Mutating a helical minibinder against an NTF2 family protein

A tryptophan, the largest of the aromatic residues, sat in a loop of the target, a nuclear transport factor 2 (NTF2) family protein from Actinomycetes. The site around it was mostly polar, mixing aspartates and glutamates with arginines.

Target sequence: MLTDPAVRALVAAVNAGDREAFHGVLTPDATMSDDGSDRDLQQWTDREIFGAGGHMDIESESEDGRSLIVRFRNDTWGEMRTAWRFEVAENGRISRFETGQT

Starting binder, 80 residues: SVAEVERLIQQNNAELKEQKDALHQIAREAESYGPEVAEEAAEEVERQIRALEDIAREKSKELVALKREAEEEERRRTGQ

Co-folded model of the target and the binder:
């Protein structure tokens, strides 16, 4: 069960392989980082999620639903336990996410 | 061979972890370094991380191909 509706929609889009839905829950200028290194969001998600069969199994969420522990897997890396933190703008869209191995 | 590529992947992943740990350490100690030195060090580590990720992707593809070939050869030897 995912508390934040934007985070819930993002996870659903990832697991459906739905690029359009994924970008639809982000602000137009959304940013991201991976293990503390800022990356081009479209390039990273195309490479690691949509181009590599990325999948998220949620282990836990914070009270506000904007921090998750995720068993993430894709074709390149296999399965890794990761932490995801989301910043949500006032309009309810995600403006940034940070992911990294735990 | 499969074993050789698996060893290279594990070696590459170990180095990748080392570089990611170094990047986190630079971030934790940024005040001690000063902002320009910390940024320059982080950029170098980030370049290494990206290079190692490219290698991992290439080797992952190579490993899949080698395993498929080995499975096909086994089927031909057993009459399947």
């Amino acid at each position: 069960m995912l508390t934040d509706p934007a985070v819930r929609a993002l996870v659903a889009a990832v697991n459906a392989g739905d690029r359009e839905a994924f970008h639809g829950v982000l602000t137009p200028d959304a940013t991201m980082s991976d293990d503390g290194s800022d990356r081009d969001l479209q390039q990273w998600t195309d490479r690691e999620i949509f181009g590599a069969g990325g999948h998220m199994d949620i282990e836990s969420e914070s009270e506000d639903g904007r921090s998750l522990i995720v068993r993430f897997r894709n074709d390149t890396w296999g399965e890794m336990r990761t932490a995801w933190r989301f910043e949500v703008a006032e309009n309810g869209r995600i403006s940034r996410f940070e992911t990294g191995q735990t | 061979s499969v074993a050789e590529v698996e060893r290279l992947i594990q070696q590459n992943n170990a180095e990748l972890k080392e570089q990611k740990d170094a990047l986190h350490q630079i971030a934790r100690e940024a005040e001690s370094y000063g902002p320009e030195v910390a940024e320059e060090a982080a950029e170098e580590v980030e370049r290494q991380i990206r290079a190692l990720e490219d290698i991992a992707r290439e080797k992952s593809k190579e490993l899949v191909a080698l395993k498929r070939e080995a499975e096909e050869e086994e089927r031909r030897r057993t009459g399947q």

Nothing here was measured at the bench: the structures were computed, and each change in binding was judged from a predicted interface. Every mutation was made in the binder, on the running best, which at first was the starting design. That design had no reliable placement on the target, so its residues had no contacts to assign.

Mutant 1. E46N and R57A took a negative and a positive charge off helix 2, at positions with no known target partners. The mutant ranked worse than the starting design and was dropped. It could not be placed reliably either, so no contact explained the decline.

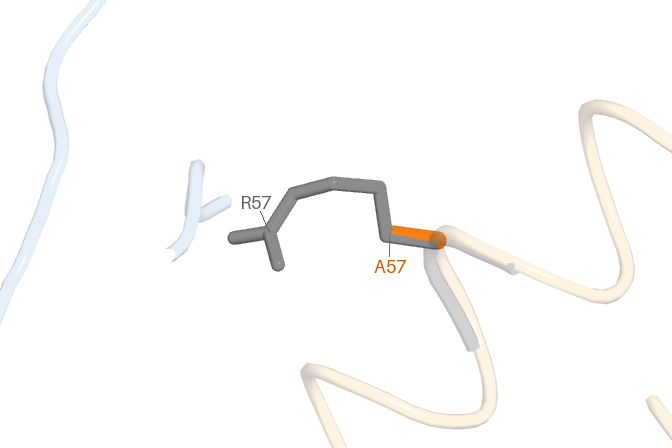
R57A, with the old binder laid onto the new pose, the old side chain gray and the new one orange; target residues, blue in the close-ups, were too distant to draw here. These views use one predicted model apiece and draw its polar contacts as dashes; the discussion ignores those that don't recur across predictions.

Mutant 2. D54E lengthened an acidic side chain and S60A removed a hydroxyl, both on the still unplaced helix 2. Predicted binding was about the same, and the starting design remained the running best. These conservative changes left the binder's position unresolved.

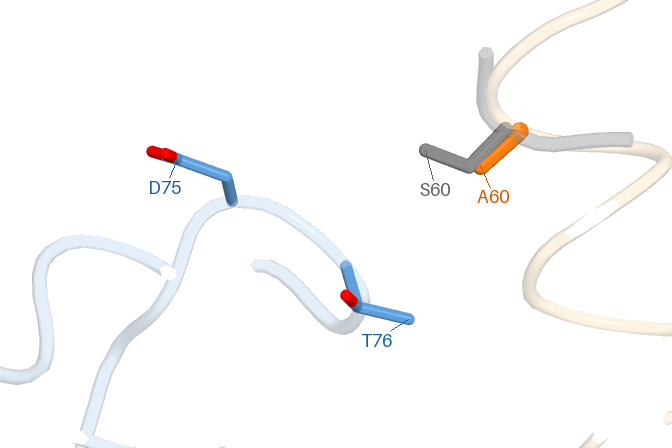
S60A, with target D75 and T76.

Mutant 3. L23R put a charge in place of a hydrophobic side chain on helix 1, and S60Q put a longer amide on helix 2. Neither old residue had an assigned partner. This was a poorer predicted binder and was not kept. With no dependable pose, the cause stayed unknown.

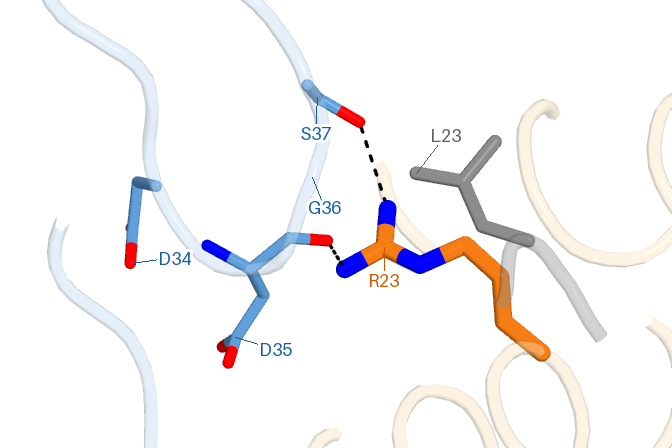
L23R, with target D34, D35, G36 and S37.

Mutant 4. K20Y on helix 1 and E53F on helix 2 exchanged charged residues, their contacts undefined, for aromatic ones. The pair was predicted to weaken binding and was set aside. The added rings did not settle the binder anywhere on the target.

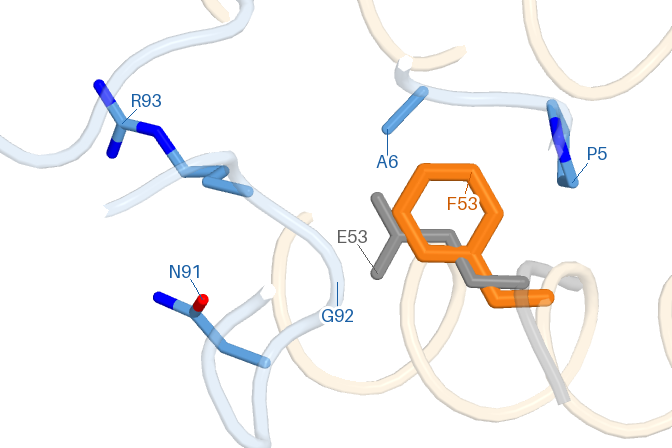
E53F, with the old binder laid onto the new pose, beside target P5, A6, N91, G92 and R93.

Mutant 5. E53Q and R57W replaced opposite charges a turn apart on helix 2, again without known contacts, with an amide and an indole. The result ranked worse, leaving the starting design in place. Its pose was too uncertain to suggest why.

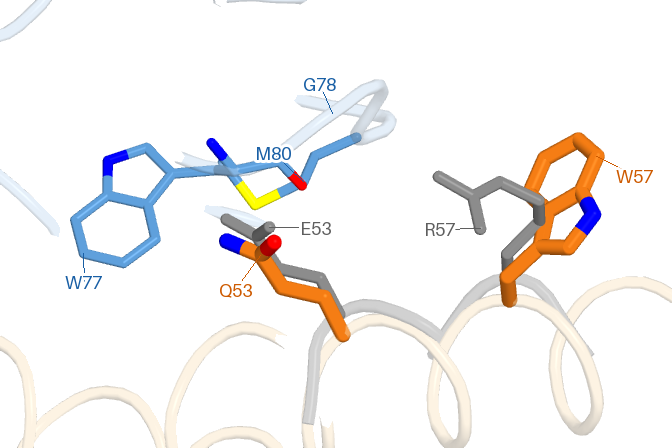
E53Q and R57W, with the old binder laid onto the new pose, beside target W77, G78 and M80.

Mutant 6. N13H swapped an amide for an imidazole on helix 1, and S60A trimmed the serine on helix 2. Neither position had a defined partner beforehand. The mutant was a better predicted binder and became the running best. A credible pose appeared, with binder H13 lying against target W77 and binder A60 just grazing target D75 and T76. Since S60A had brought no gain alongside D54E, the ring contact seemed the likelier cause, although N13H was never tested alone.

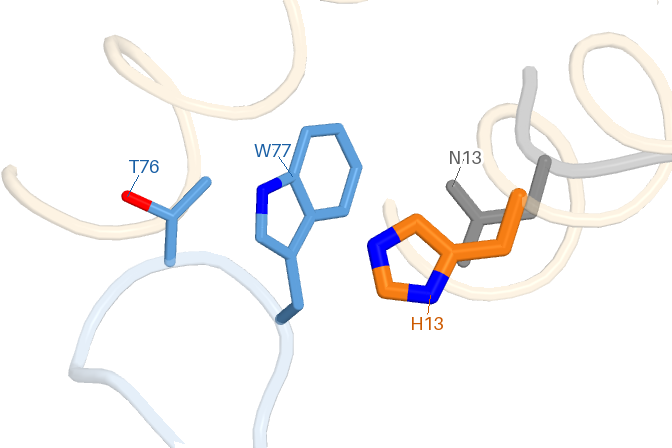
N13H, with target T76 and W77.

Mutant 7. R50F and R57Y made two helix 2 arginines aromatic. Binder R50 had hydrogen-bonded to target S37 and rested against the like-charged R39, while binder R57 had lain along target R47 and formed a salt bridge with E48. The mutant ranked about level with the running best and was not adopted. F50 still met target R39, Y57 contacted target R47, E48 and T76 and hydrogen-bonded to E48, and binder A60 settled onto target T76. Added packing and reduced repulsion may have roughly paid for the lost polar bonds.

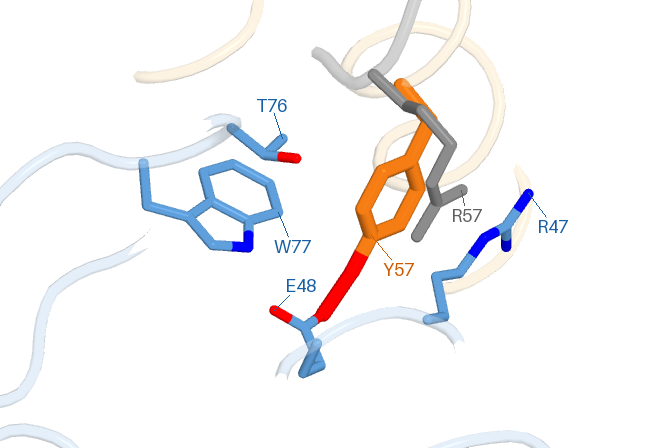
R57Y, with target R47, E48, T76 and W77.

Mutant 8. E53Y and A60Y put tyrosines on helix 2. Binder E53 had paired with target R39 and touched W77, close to the like-charged D34, and binder A60 had brushed target D75 and T76. Predicted binding weakened sharply, and both mutations were discarded. The binder no longer had a trustworthy pose. Loss of the salt bridge or a poor fit of the rings beside the target loop could have been responsible.

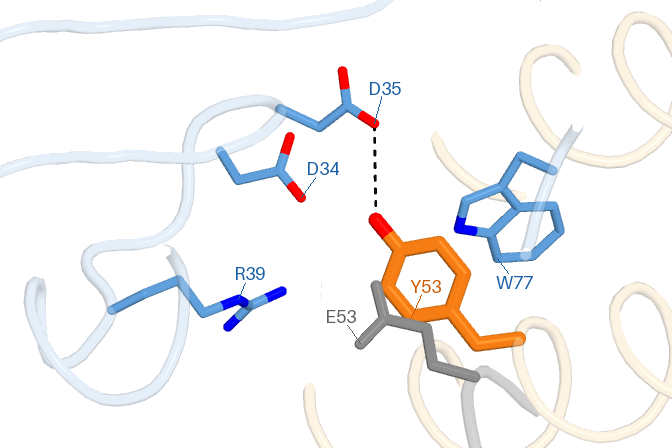
E53Y, with target D34, D35, R39 and W77.

Mutant 9. K20Y and H24R changed neighboring turns of helix 1. Both old residues had leaned on target D35, the lysine also forming a salt bridge with it. The mutant ranked far worse and was dropped. No new contacts could be trusted. Tyrosine cannot supply lysine's charge, and an arginine one turn away apparently did not compensate, or did harm of its own.

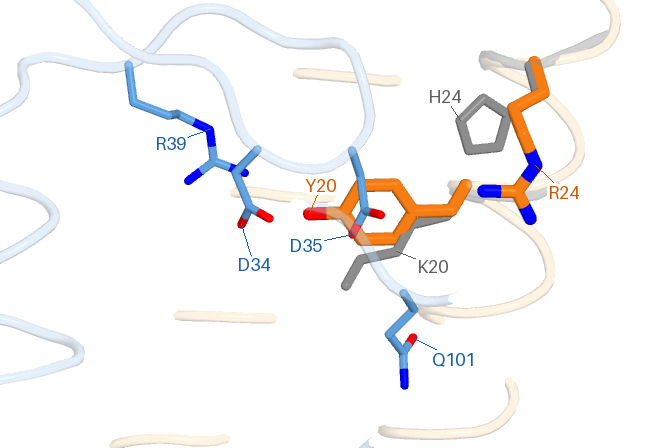
K20Y and H24R, with the mutant laid onto the earlier design's pose, beside target D34, D35, R39 and Q101.

Mutant 10. L16F enlarged a helix 1 residue that had touched target W77, and K61I replaced a helix 2 lysine that had no consistent partner. This was a far better predicted binder, and it became the running best. F16 packed against target W77, I61 reached target T76, and the pose shifted. Binder Q10 gained a hydrogen bond to the backbone of target E79, while binder H13 bonded to the backbone of target W77 and met M80. Binder R50 lost its hydrogen bond to target S37, and binder D54 its salt bridge with target R47. A closer fit around the tryptophan loop probably outweighed those losses.

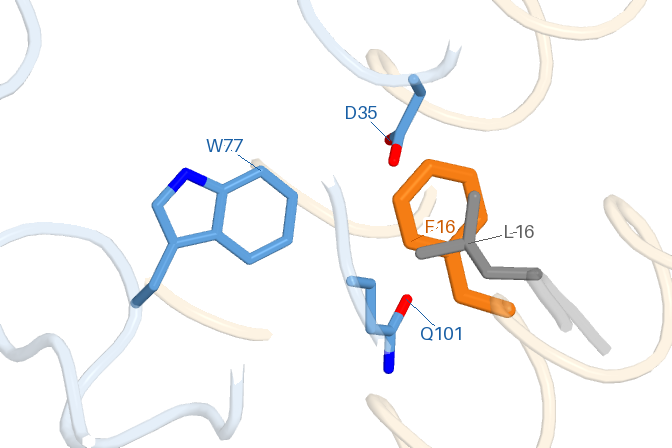
L16F, with the old binder laid onto the new pose, beside target D35, W77 and Q101.

Mutant 11. F16L restored leucine where the phenyl ring had met target W77, and Q25E added a charge at a helix 1 position without lasting target contact. The mutant ranked far worse and was rejected. L16 still touched target W77, but the pose moved: binder Q10 and H13 lost their recent gains, and binder R50 and D54 recovered their earlier bonds. This reversal, with I61 still present, suggested that the ring at position 16 had set the pose, though Q25E could not be excluded.

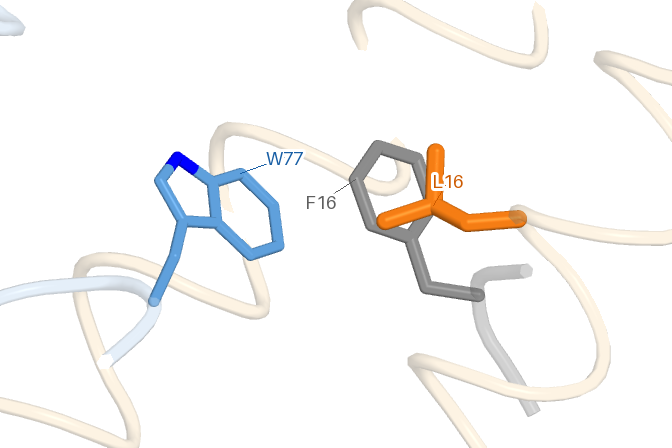
F16L, with the old binder laid onto the new pose, beside target W77.

Mutant 12. H13Y and K17R both fell on helix 1. Binder H13 had hydrogen-bonded to the backbone of target W77 and E79, packed against W77 and M80, and bonded through its own backbone to target Q101. Binder K17 had rested on target Q101 and T102. The pair was predicted to weaken binding greatly and was not kept. Y13 touched target M80 and Q101 without histidine's hydrogen bonds or its W77 contact, and R17 touched only target Q101. Tyrosine was probably too long to bond to the loop backbone in the same way.

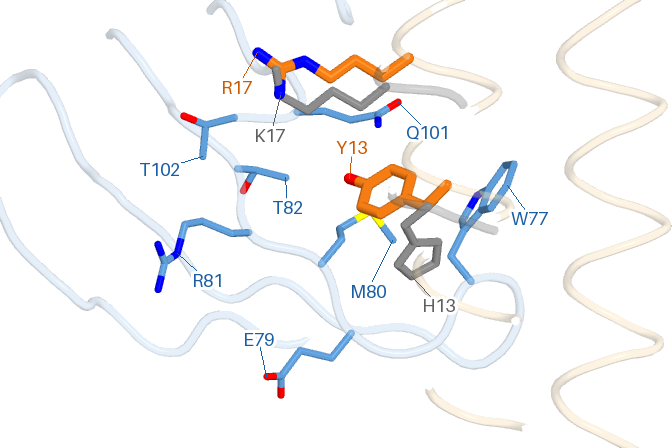
H13Y and K17R, with target residues including W77, E79, M80, Q101 and T102.

Mutant 13. F16H on helix 1 and A60L on helix 2 altered residues that had both been packed against target W77. Predicted binding was essentially unchanged, and the running best stood. H16 only skimmed target Q101, L60 kept the contact with target W77, and binder E53 came near the like-charged target D35. The larger leucine may have made up for packing lost at position 16, or a flat ring there may have been enough.

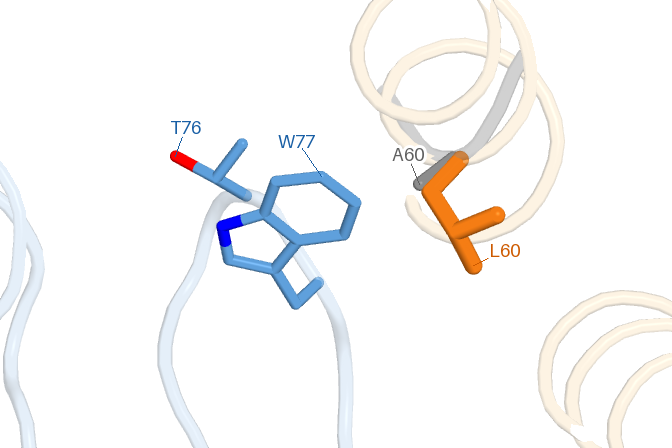
A60L, with target T76 and W77.

Mutant 14. F16I and K20Y changed helix 1, where F16 had lain on target W77 and K20 had spanned target D35 and Q101, salt-bridging the first and hydrogen-bonding to the second. A far poorer predicted binder resulted, and it was discarded. Its placement became unreliable. Either mutation was a plausible cause, since an aliphatic residue at 16 and tyrosine at 20 had each accompanied earlier declines.

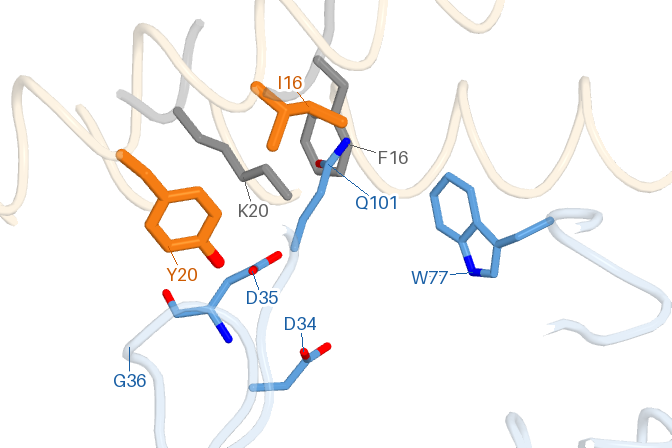
K20Y and F16I, with the mutant laid onto the earlier design's pose, beside target D34, D35, G36, W77 and Q101.

Mutant 15. H13N and K17R replaced the histidine that had engaged target W77, E79, M80 and Q101, and the lysine beside target Q101 and T102. The ranking hardly moved, and neither mutation was carried forward. N13 kept the hydrogen bonds to the target's W77 backbone and to Q101, along with the M80 contact, while R17 kept lysine's partners. Because K17R was tolerated here, tyrosine was the likely problem in mutant 12. With F16 and I61 in place, a compact hydrogen-bonding side chain at 13 seemed sufficient.

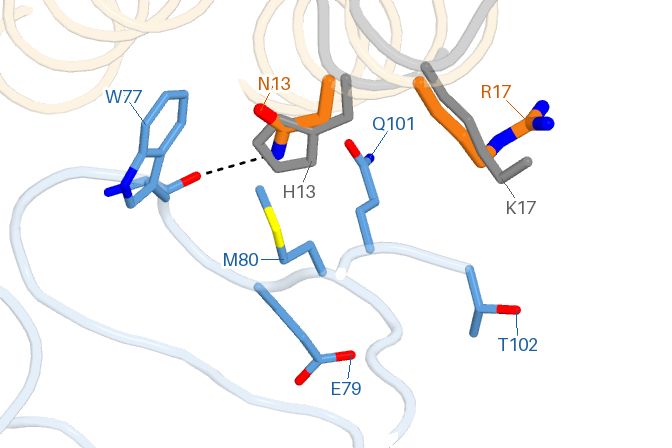
H13N and K17R, with target W77, E79, M80, Q101 and T102.

Mutant 16. K17R changed the helix 1 lysine lying on target Q101 and T102, and I61K returned lysine to the helix 2 position touching target T76. The mutant was a comparable predicted binder and did not displace the running best. R17 added a hydrogen bond to the backbone of target T102. K61 still packed against target T76, and their backbones hydrogen-bonded. Isoleucine thus appeared dispensable, which again pointed to L16F in mutant 10.

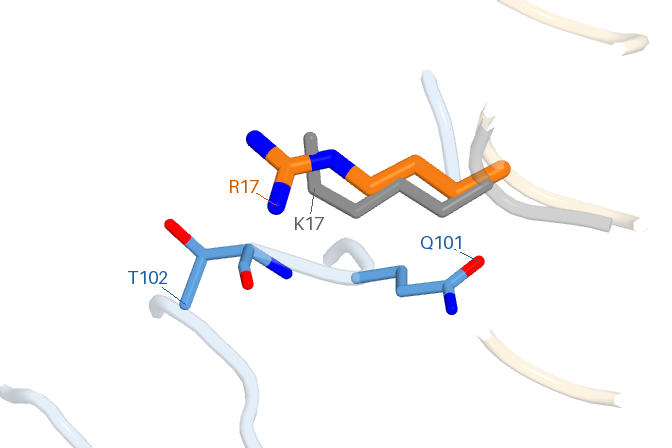
K17R, with target Q101 and T102.

Mutant 17. E53K reversed a charge on helix 2, and I61R added one where isoleucine had met target T76. Binder E53 had touched target W77 and formed salt bridges with R39 and R47, while lying near the acidic D34 and E48. Predicted binding held steady, so the running best was retained. K53 paired instead with target D34 and D35 and still touched W77, and R61 made a backbone-to-backbone hydrogen bond with target T76. Binder F16 moved from target W77 to D35, binder K17 left target Q101, and binder K20 bonded to that glutamine's backbone. This mixed patch apparently offered partners for either charge.

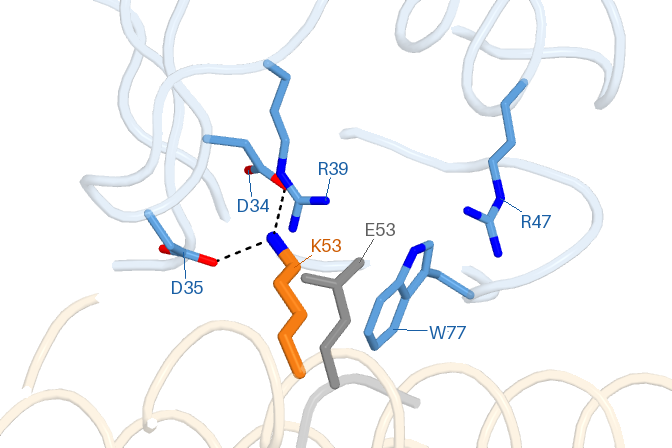
E53K, with target D34, D35, R39, R47 and W77.

Mutant 18. A14L and K17L put leucines on helix 1, where A14 had scarcely reached target Q101 and K17 had lain across target Q101 and T102. The mutant ranked far worse and was dropped. It had no dependable pose. Bulk at 14 may have crowded the target's chain end, or that polar end may have disfavored a hydrophobic residue at 17.

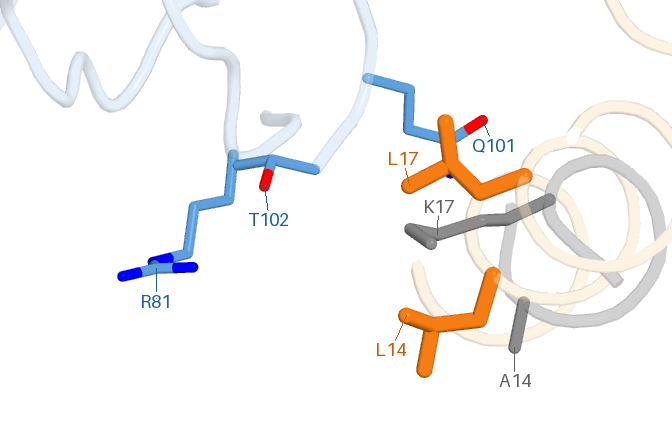
K17L and A14L, with the mutant laid onto the earlier design's pose, beside target R81, Q101 and T102.

The best design overall was mutant 10, carrying N13H, L16F, S60A and K61I. It was a far better predicted binder than the start, with a confidently modelled interface.

Final sequence: SVAEVERLIQQNHAEFKEQKDALHQIAREAESYGPEVAEEAAEEVERQIRALEDIAREKAIELVALKREAEEEERRRTGQ

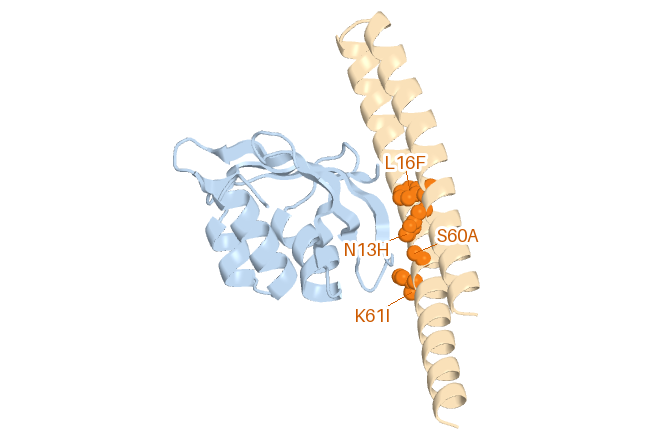
The whole final complex, with the target pale blue, the binder pale orange and the side chains that differ from the start as orange spheres.

The predictions favored a binder that surrounded target W77 from both helices, using H13, F16, E53, A56, R57 and A60, while binder Q10 and H13 hydrogen-bonded to the nearby target backbone. At position 16 they favored phenylalanine, with histidine tolerated alongside L60. At 13 they favored a compact hydrogen-bond donor, either histidine or, in the final background, asparagine. Further along helix 1, they favored lysine at 20 facing target D35 and Q101, and lysine or arginine at 17 beside the target's chain end.

Helix 2 appeared more permissive. Binder E46 and R50 met target S37 and R39, respectively, and binder R57 paired with target E48, but aromatic residues at 50 and 57 ranked about as well. Position 53 accepted either charge, 60 accepted alanine or leucine, and 61 accepted isoleucine, lysine or arginine.

The predictions disfavored tyrosine at 13 or 20, leucine or isoleucine at 16, leucines at 14 and 17 together, and tyrosines at 53 and 60 together. Because every mutant carried two mutations, the preferences at single positions remained inferences.